Q: How does an antibody grip a surface where acidic side chains sit beside exposed hydrophobic ones?

A: It has to cover the greasy parts while giving partners to the charged and polar groups it takes out of water. This site on 2-iminobutanoate/2-iminopropanoate deaminase poses that problem across helices, loops and a strand.

Q: The target is: MKKEIIHTPRAPKAIGPYSQAIKTSNLLFTSGQLPIDPVTGEVSGDISVQTRRVLENLTAILNAAGGSIDDVIKATVFITDLSNFGAMNSVYSSYFKTSPPARSTVEVSGLAKNALVEIEVVAQIGGEG

The starting antibody Fv is: VH: EVQLQQSGAELVKPGASVKLSCTASGFPSIYDVWHWVKQRPEQGLEWIGRIFPLFNNIKYDPKFQGKATITADTSSNSAYLQLSSLTSEDTAVYYCSRQRGNISLLYWGQGTLVTVSA VL: DIQMTQSPSSLSASLGGKVTITCKASQDINKYIAWYQHKPGKGPRLLIHYTSRLQPGIPSRFSGSGSGRDYSFSISNLEPEDIATYYCLQYKRLSTFGGGTKLEIK

This is the structural model for those sequences.
């Protein structure tokens, strides 16, 4: 099985020993996406704005792999304060409407760049799944 | 909107415990978070802690760890603050509040006076 | 634990004037600050959240600004009903009130 490295300038560049995503067969595995603006490199806004930025970054990576947000089969949400869950979930729901992926949500003590939320996904892209 | 009704004033002896209640009515959300706030006479507001019932996720300010116990009962749309080993330092008005979404403590109760007196 | 230093602890101002209250956080709170008005015998009232977002029904003479660790709250065109104690609250991680500012009009 060959691993294919996925990269796009429309998502935050990798700044360490990781790829934005890896594709093997018809499965795509993304790195955890922070709410970094890929143009400015900054994190800004409240939990709703940050969640939207994360999901847009994931969408860009999925598009670079030939898929879309609808191809996601598993999402893992890392949030620094579960009291923000309702606001995060409201934005999240607008991206995952009729056939939402499996999901885990966990509270963590902190995220890079003082972020409030980080999401990683697994998607099925291409082929007959 | 949400209305919060707190239990009545308490007069208690040092060393005892007391349990305060707060009940929500109107249109509460399952995503609302309960908070408790203390105000001593002629002093400022102090955040005690919170409970997010959906996850049973409970957090306290470190100085209230061991003093306060926060619980909630979803079926009665109520939250509770238990204060243990009461001293004169615990004489205060205690407020409950609900946080909704990405808005800070939005809805507030009327406050409950607790007086600890020998 | 995030500390909030609110200044001044009290102030007095004239009707129609303007006052400014500041809060400094011990660490970056990413604009997660709210401002409350508290009058005796009532529960606190939320005026502003997320630095500058006015709650519905709050007059535009109330305003907030800031970023990072440094935040300000202002009341312009002071009215007698503005006599109260005002508090900042950080709600980025847990919650912490500032020490409060008692506003008198005279």

How do they meet?

A: Every structure, gain and loss here is a computational estimate, not a measurement. H: and L: mark the binder's heavy and light chains, target residues have no prefix, and numbering is sequential along each chain. The heavy chain covers Leu82 and Phe85 and forms salt bridges with Asp81 and Glu107. The light chain meets the loops around Asp46 and Asn114.

Q: Would L:Tyr32Phe with L:Arg93Asn bind more weakly than the start, or more strongly?

A: More weakly, the prediction says. L:Phe32 still rests against Asp46 and Leu116, but lacks the hydroxyl that bonds to the Ile47 backbone. L:Arg93 has little contact to lose. Elsewhere, backbone bonds to Gly45 and Asp46 disappear, as does the H:Arg50 salt bridge to Glu107.

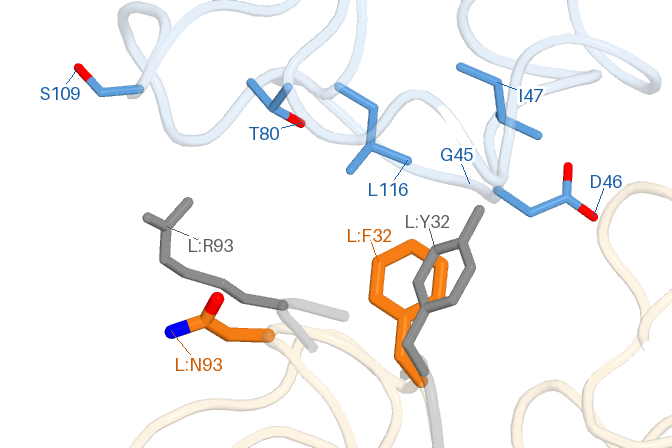
L:Tyr32Phe and L:Arg93Asn near Asp46, Ile47 and Thr80, with old side chains gray, new ones orange and target residues blue. These views use one predicted model apiece and draw its polar contacts as dashes; the text goes by what most predictions agree on, which may be fewer bonds.

Q: I only have budget for improvements. Does H:Tyr31Phe with L:Arg93Tyr qualify?

A: It doesn't; predicted binding goes down. In CDR-H1, H:Phe31 stays against Phe85 and Gly86 but cannot hydrogen-bond to Asn89. That seems the likelier cost, since L:Tyr93, like the arginine, only grazes the target.

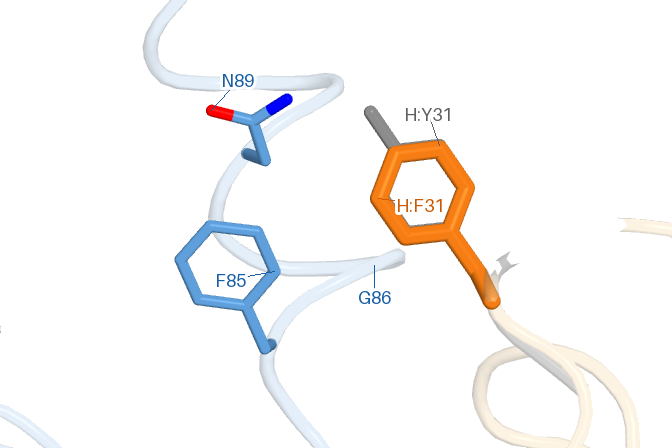
H:Tyr31Phe beside Phe85, Gly86 and Asn89.

Q: Evaluate H:Phe55Val, L:Tyr50Asn and L:Leu94Lys together.

A: They are expected to underperform badly. H:Phe55 covers Leu82 and Phe85, L:Tyr50 lies on Gly45 and Asp46 and bonds to their backbone, and L:Leu94 brushes Asp81. Losing both rings plausibly removes too much packing, but the variant cannot be placed reliably, so its contacts are unknown.

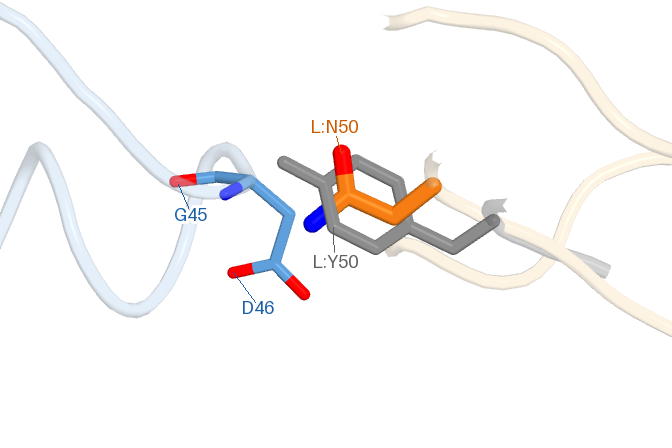
L:Tyr50Asn beside Gly45 and Asp46.

Q: After H:Arg50Glu with L:Asn30Asp, does binding go down?

A: Yes, predicted binding falls sharply. H:Arg50 pairs with Asp81 and Glu107 and bonds to Ser83, while L:Asn30 bonds to the Gly45 backbone. No dependable structure emerges, though repulsion between the new carboxylates and this acidic surface is a reasonable inference.

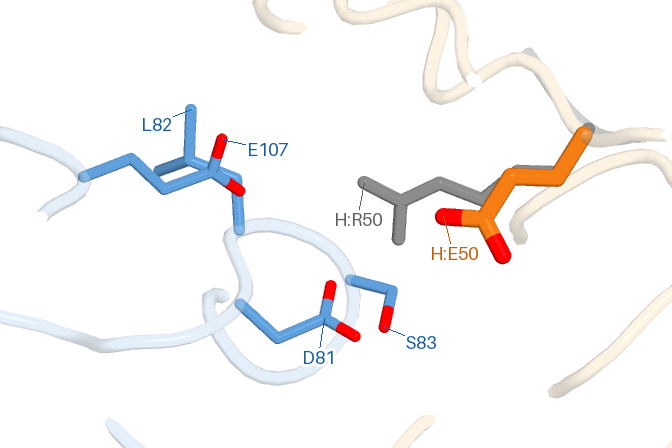
H:Arg50Glu near Asp81, Ser83 and Glu107, with the variant laid onto the earlier design's pose.

Q: True or false: H:Arg50His, L:Tyr50Lys and L:Lys92Arg together would favor binding.

A: False; they are predicted to disfavor it strongly. They replace the salt-bridging arginine, the ring over Gly45 and Asp46, and the lysine touching Asn114 and Leu116. The resulting arrangement is uncertain, and no single change can be blamed.

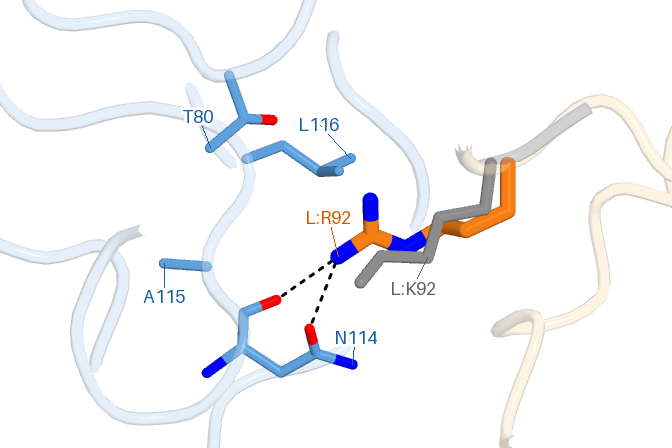
L:Lys92Arg near Asn114 and Leu116.

Q: What happens if we go with H:Asn57Tyr?

A: Modelled binding gets weaker. The tyrosine keeps the Leu82 contact and adds packing and a hydrogen bond with Glu107. However, H:Leu54 leaves Phe85 and H:Phe55 leaves Leu82, suggesting that the larger side chain disturbs its CDR-H2 neighbors.

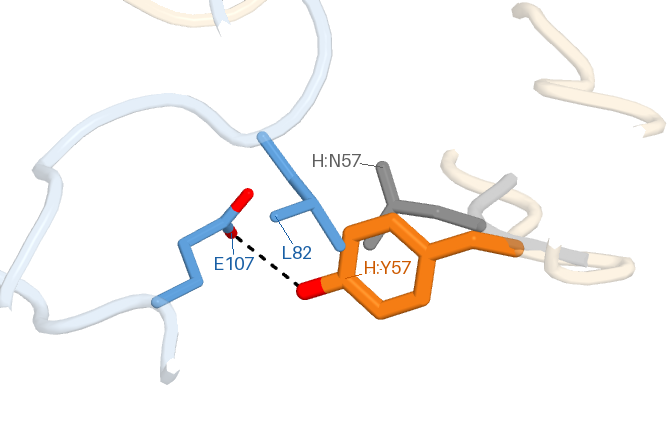
H:Asn57Tyr beside Leu82 and Glu107.

Q: Would L:Tyr32Leu make binding weaker or stronger?

A: Weaker, by prediction, so the start remains the working design. Leucine reaches Leu116 but gives up the tyrosine's Asp46 packing and Ile47 backbone bond. Nearby, L:Asn30 loses its bond to Gly45.

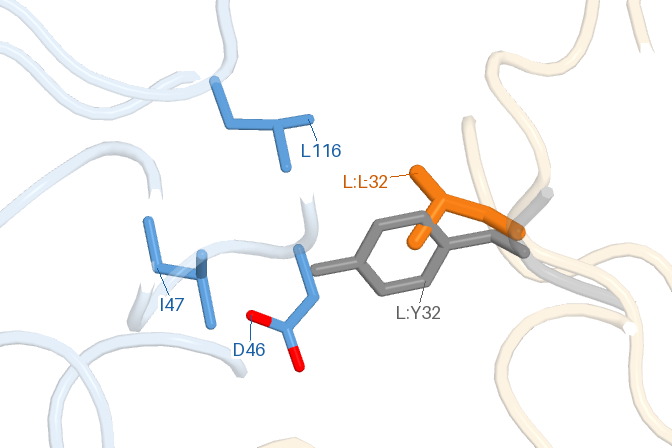
L:Tyr32Leu among Asp46, Ile47 and Leu116.

Q: Does L:Lys92Arg alone earn a place in my budget?

A: It does; computed binding goes up, and it enters the working design. This CDR-L3 arginine keeps the lysine's Asn114 bond and Leu116 packing, and adds a bond to the Asn114 backbone, probably because its guanidinium offers more donors. The loss in round five therefore likely comes from its companions.

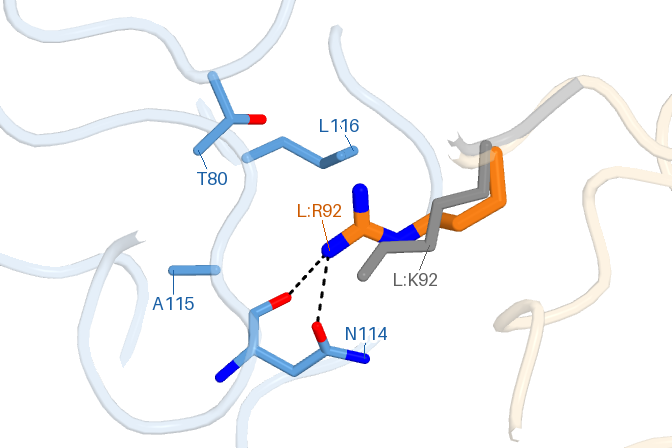
L:Lys92Arg beside Asn114, Ala115 and Leu116.

Q: How do H:Asn102Thr, L:Asn30Phe and L:Tyr32Lys together compare with that working design?

A: They are predicted to fall far short. The original residues hydrogen-bond along one stretch: H:Asn102 to Asp46 and Ser48, L:Asn30 to Gly45, and L:Tyr32 to Ile47. Disturbing them all may release it, but there is no trustworthy structure to confirm that.

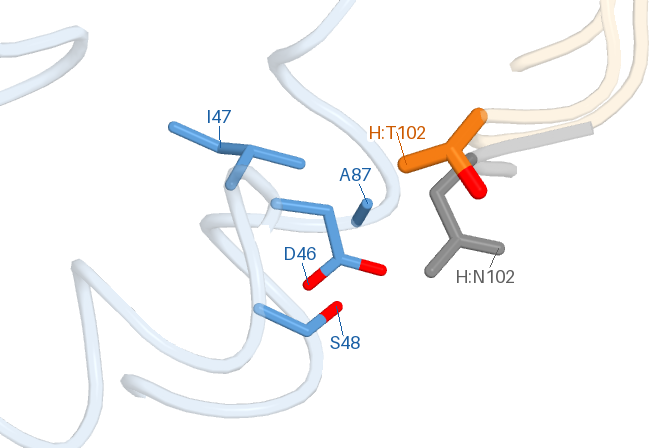
H:Asn102Thr near Asp46, Ser48 and Ala87.

Q: With H:Pro28Thr, L:Asn30Tyr and L:Tyr50Phe, is binding going down?

A: No, it is predicted to rise, and all three carry forward. L:Tyr30 trades the Gly45 backbone bond for packing and a hydrogen bond with Asn114, while L:Arg92 loses its bond to that side chain. L:Phe50 gives up the Asp46 backbone bond but lies against Gly45 and Asp46. Neither residue at H:28 makes lasting contact. The new Asn114 contact may help, though this round doesn't isolate it.

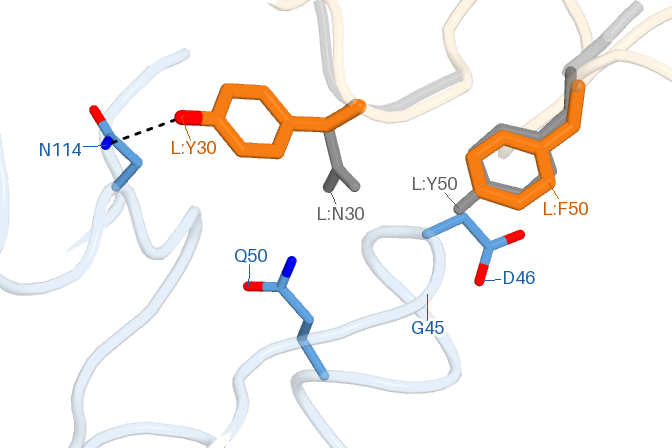
L:Tyr50Phe and L:Asn30Tyr near Gly45, Asp46 and Asn114.

Q: True or false: adding H:Phe52Leu and L:Tyr32His would favor binding.

A: True, as modelled, and both join the working design. H:Leu52 keeps Leu82 but loses Phe85. L:His32 only skims the target, without the Ile47 bond, and H:Asn57 loses a bond it has by now formed with Glu107. These contacts don't explain the gain.

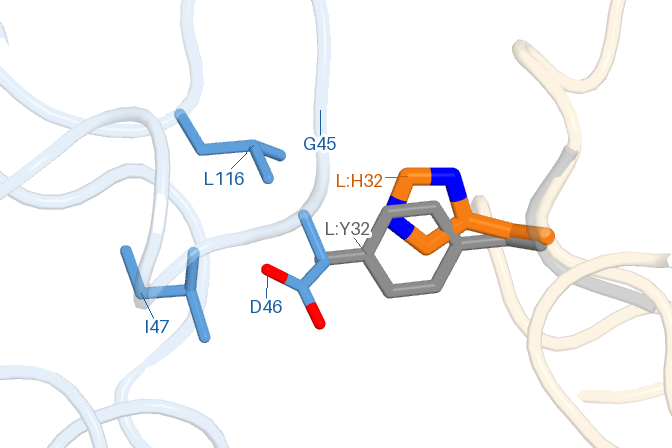
L:Tyr32His near Asp46, Ile47 and Leu116.

Q: What happens with H:Tyr31Val, H:Leu52Phe and H:Gly101Trp?

A: Predicted binding gets much weaker. H:Val31 retains Phe85 and Gly86 but loses the Asn89 bond, and H:Phe52 regains Phe85. Where glycine hardly reaches the target, H:Trp101 presses on Gly86, Ala87 and Ser90, and H:Asn102 also gains Ala87. The lost bond or added CDR-H3 bulk may outweigh this extra contact.

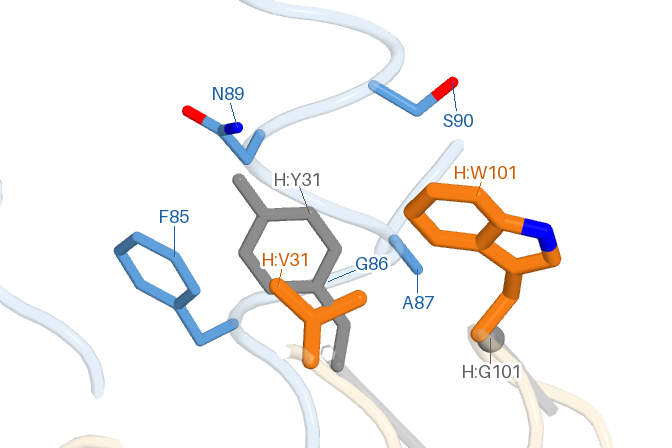
H:Tyr31Val and H:Gly101Trp along Phe85, Gly86, Ala87, Asn89 and Ser90.

Q: Would H:Tyr31Ile with H:Asn57His be weaker than the working design, or stronger?

A: Weaker is the expectation. H:Ile31 preserves the packing but not the Asn89 bond. H:His57 keeps Leu82 and bonds to Glu107, yet H:Phe55 comes off Leu82, as it does with H:Tyr57. Either change could be responsible.

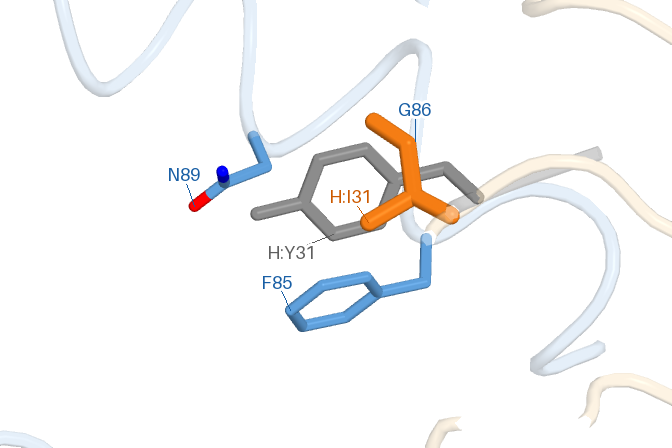
H:Tyr31Ile beside Phe85, Gly86 and Asn89.

Q: Do L:Tyr30Arg, L:Phe50Tyr and L:Gln55Leu together qualify for my budget?

A: They don't; computed binding drops. L:Arg30 abandons Asn114 for the Val43 backbone. That is the likeliest cost, since L:Tyr50 packs as the phenylalanine does and L:55 has no steady contact either way.

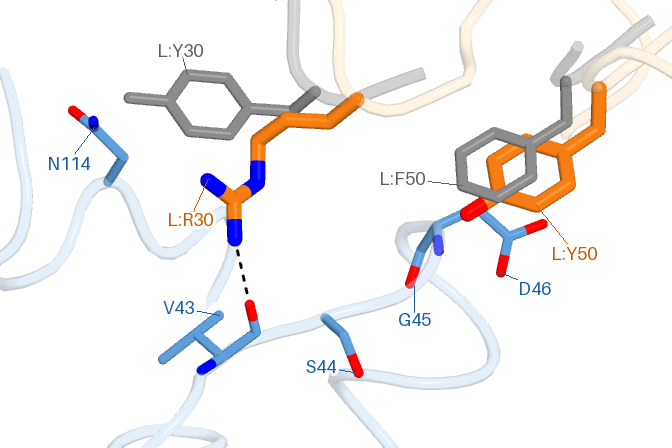
L:Phe50Tyr and L:Tyr30Arg near Val43, Gly45, Asp46 and Asn114.

Q: Which design comes out best?

A: The one from round eleven, predicted to bind far better than the start. It carries H:Pro28Thr, H:Phe52Leu, L:Asn30Tyr, L:Tyr32His, L:Tyr50Phe and L:Lys92Arg.

Its sequence is: VH: EVQLQQSGAELVKPGASVKLSCTASGFTSIYDVWHWVKQRPEQGLEWIGRILPLFNNIKYDPKFQGKATITADTSSNSAYLQLSSLTSEDTAVYYCSRQRGNISLLYWGQGTLVTVSA VL: DIQMTQSPSSLSASLGGKVTITCKASQDIYKHIAWYQHKPGKGPRLLIHFTSRLQPGIPSRFSGSGSGRDYSFSISNLEPEDIATYYCLQYRRLSTFGGGTKLEIK

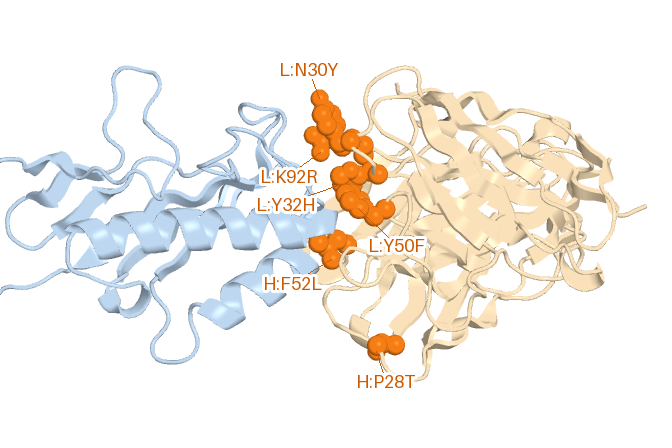
The final complex, with the target pale blue, the binder pale orange and side chains that differ from the start as orange spheres.

Q: What does this target want from a binder?

A: The predictions favor positive charges facing its acids: H:Arg50 at Asp81, H:Lys59 at Glu107 and L:Arg53 at Asp46. They favor hydrophobic cover from H:Leu52, H:Leu54 and H:Phe55 over Leu82 and Phe85, and a ring at L:50, which needs no hydroxyl. Side chains that both pack and hydrogen-bond suit H:31, where tyrosine reaches Asn89, and L:30 and L:92, where tyrosine and arginine meet Asn114. H:Asn102 supplies a polar partner for Asp46 and Ser48.

They disfavor larger rings at H:57 and, from combined changes only, added acids, replacement of H:Tyr31 and tryptophan at H:101. L:32 may depend on context: leucine loses, while histidine accompanies a gain. An added contact alone is a poor guide to stronger predicted binding, especially when neighbors lose theirs.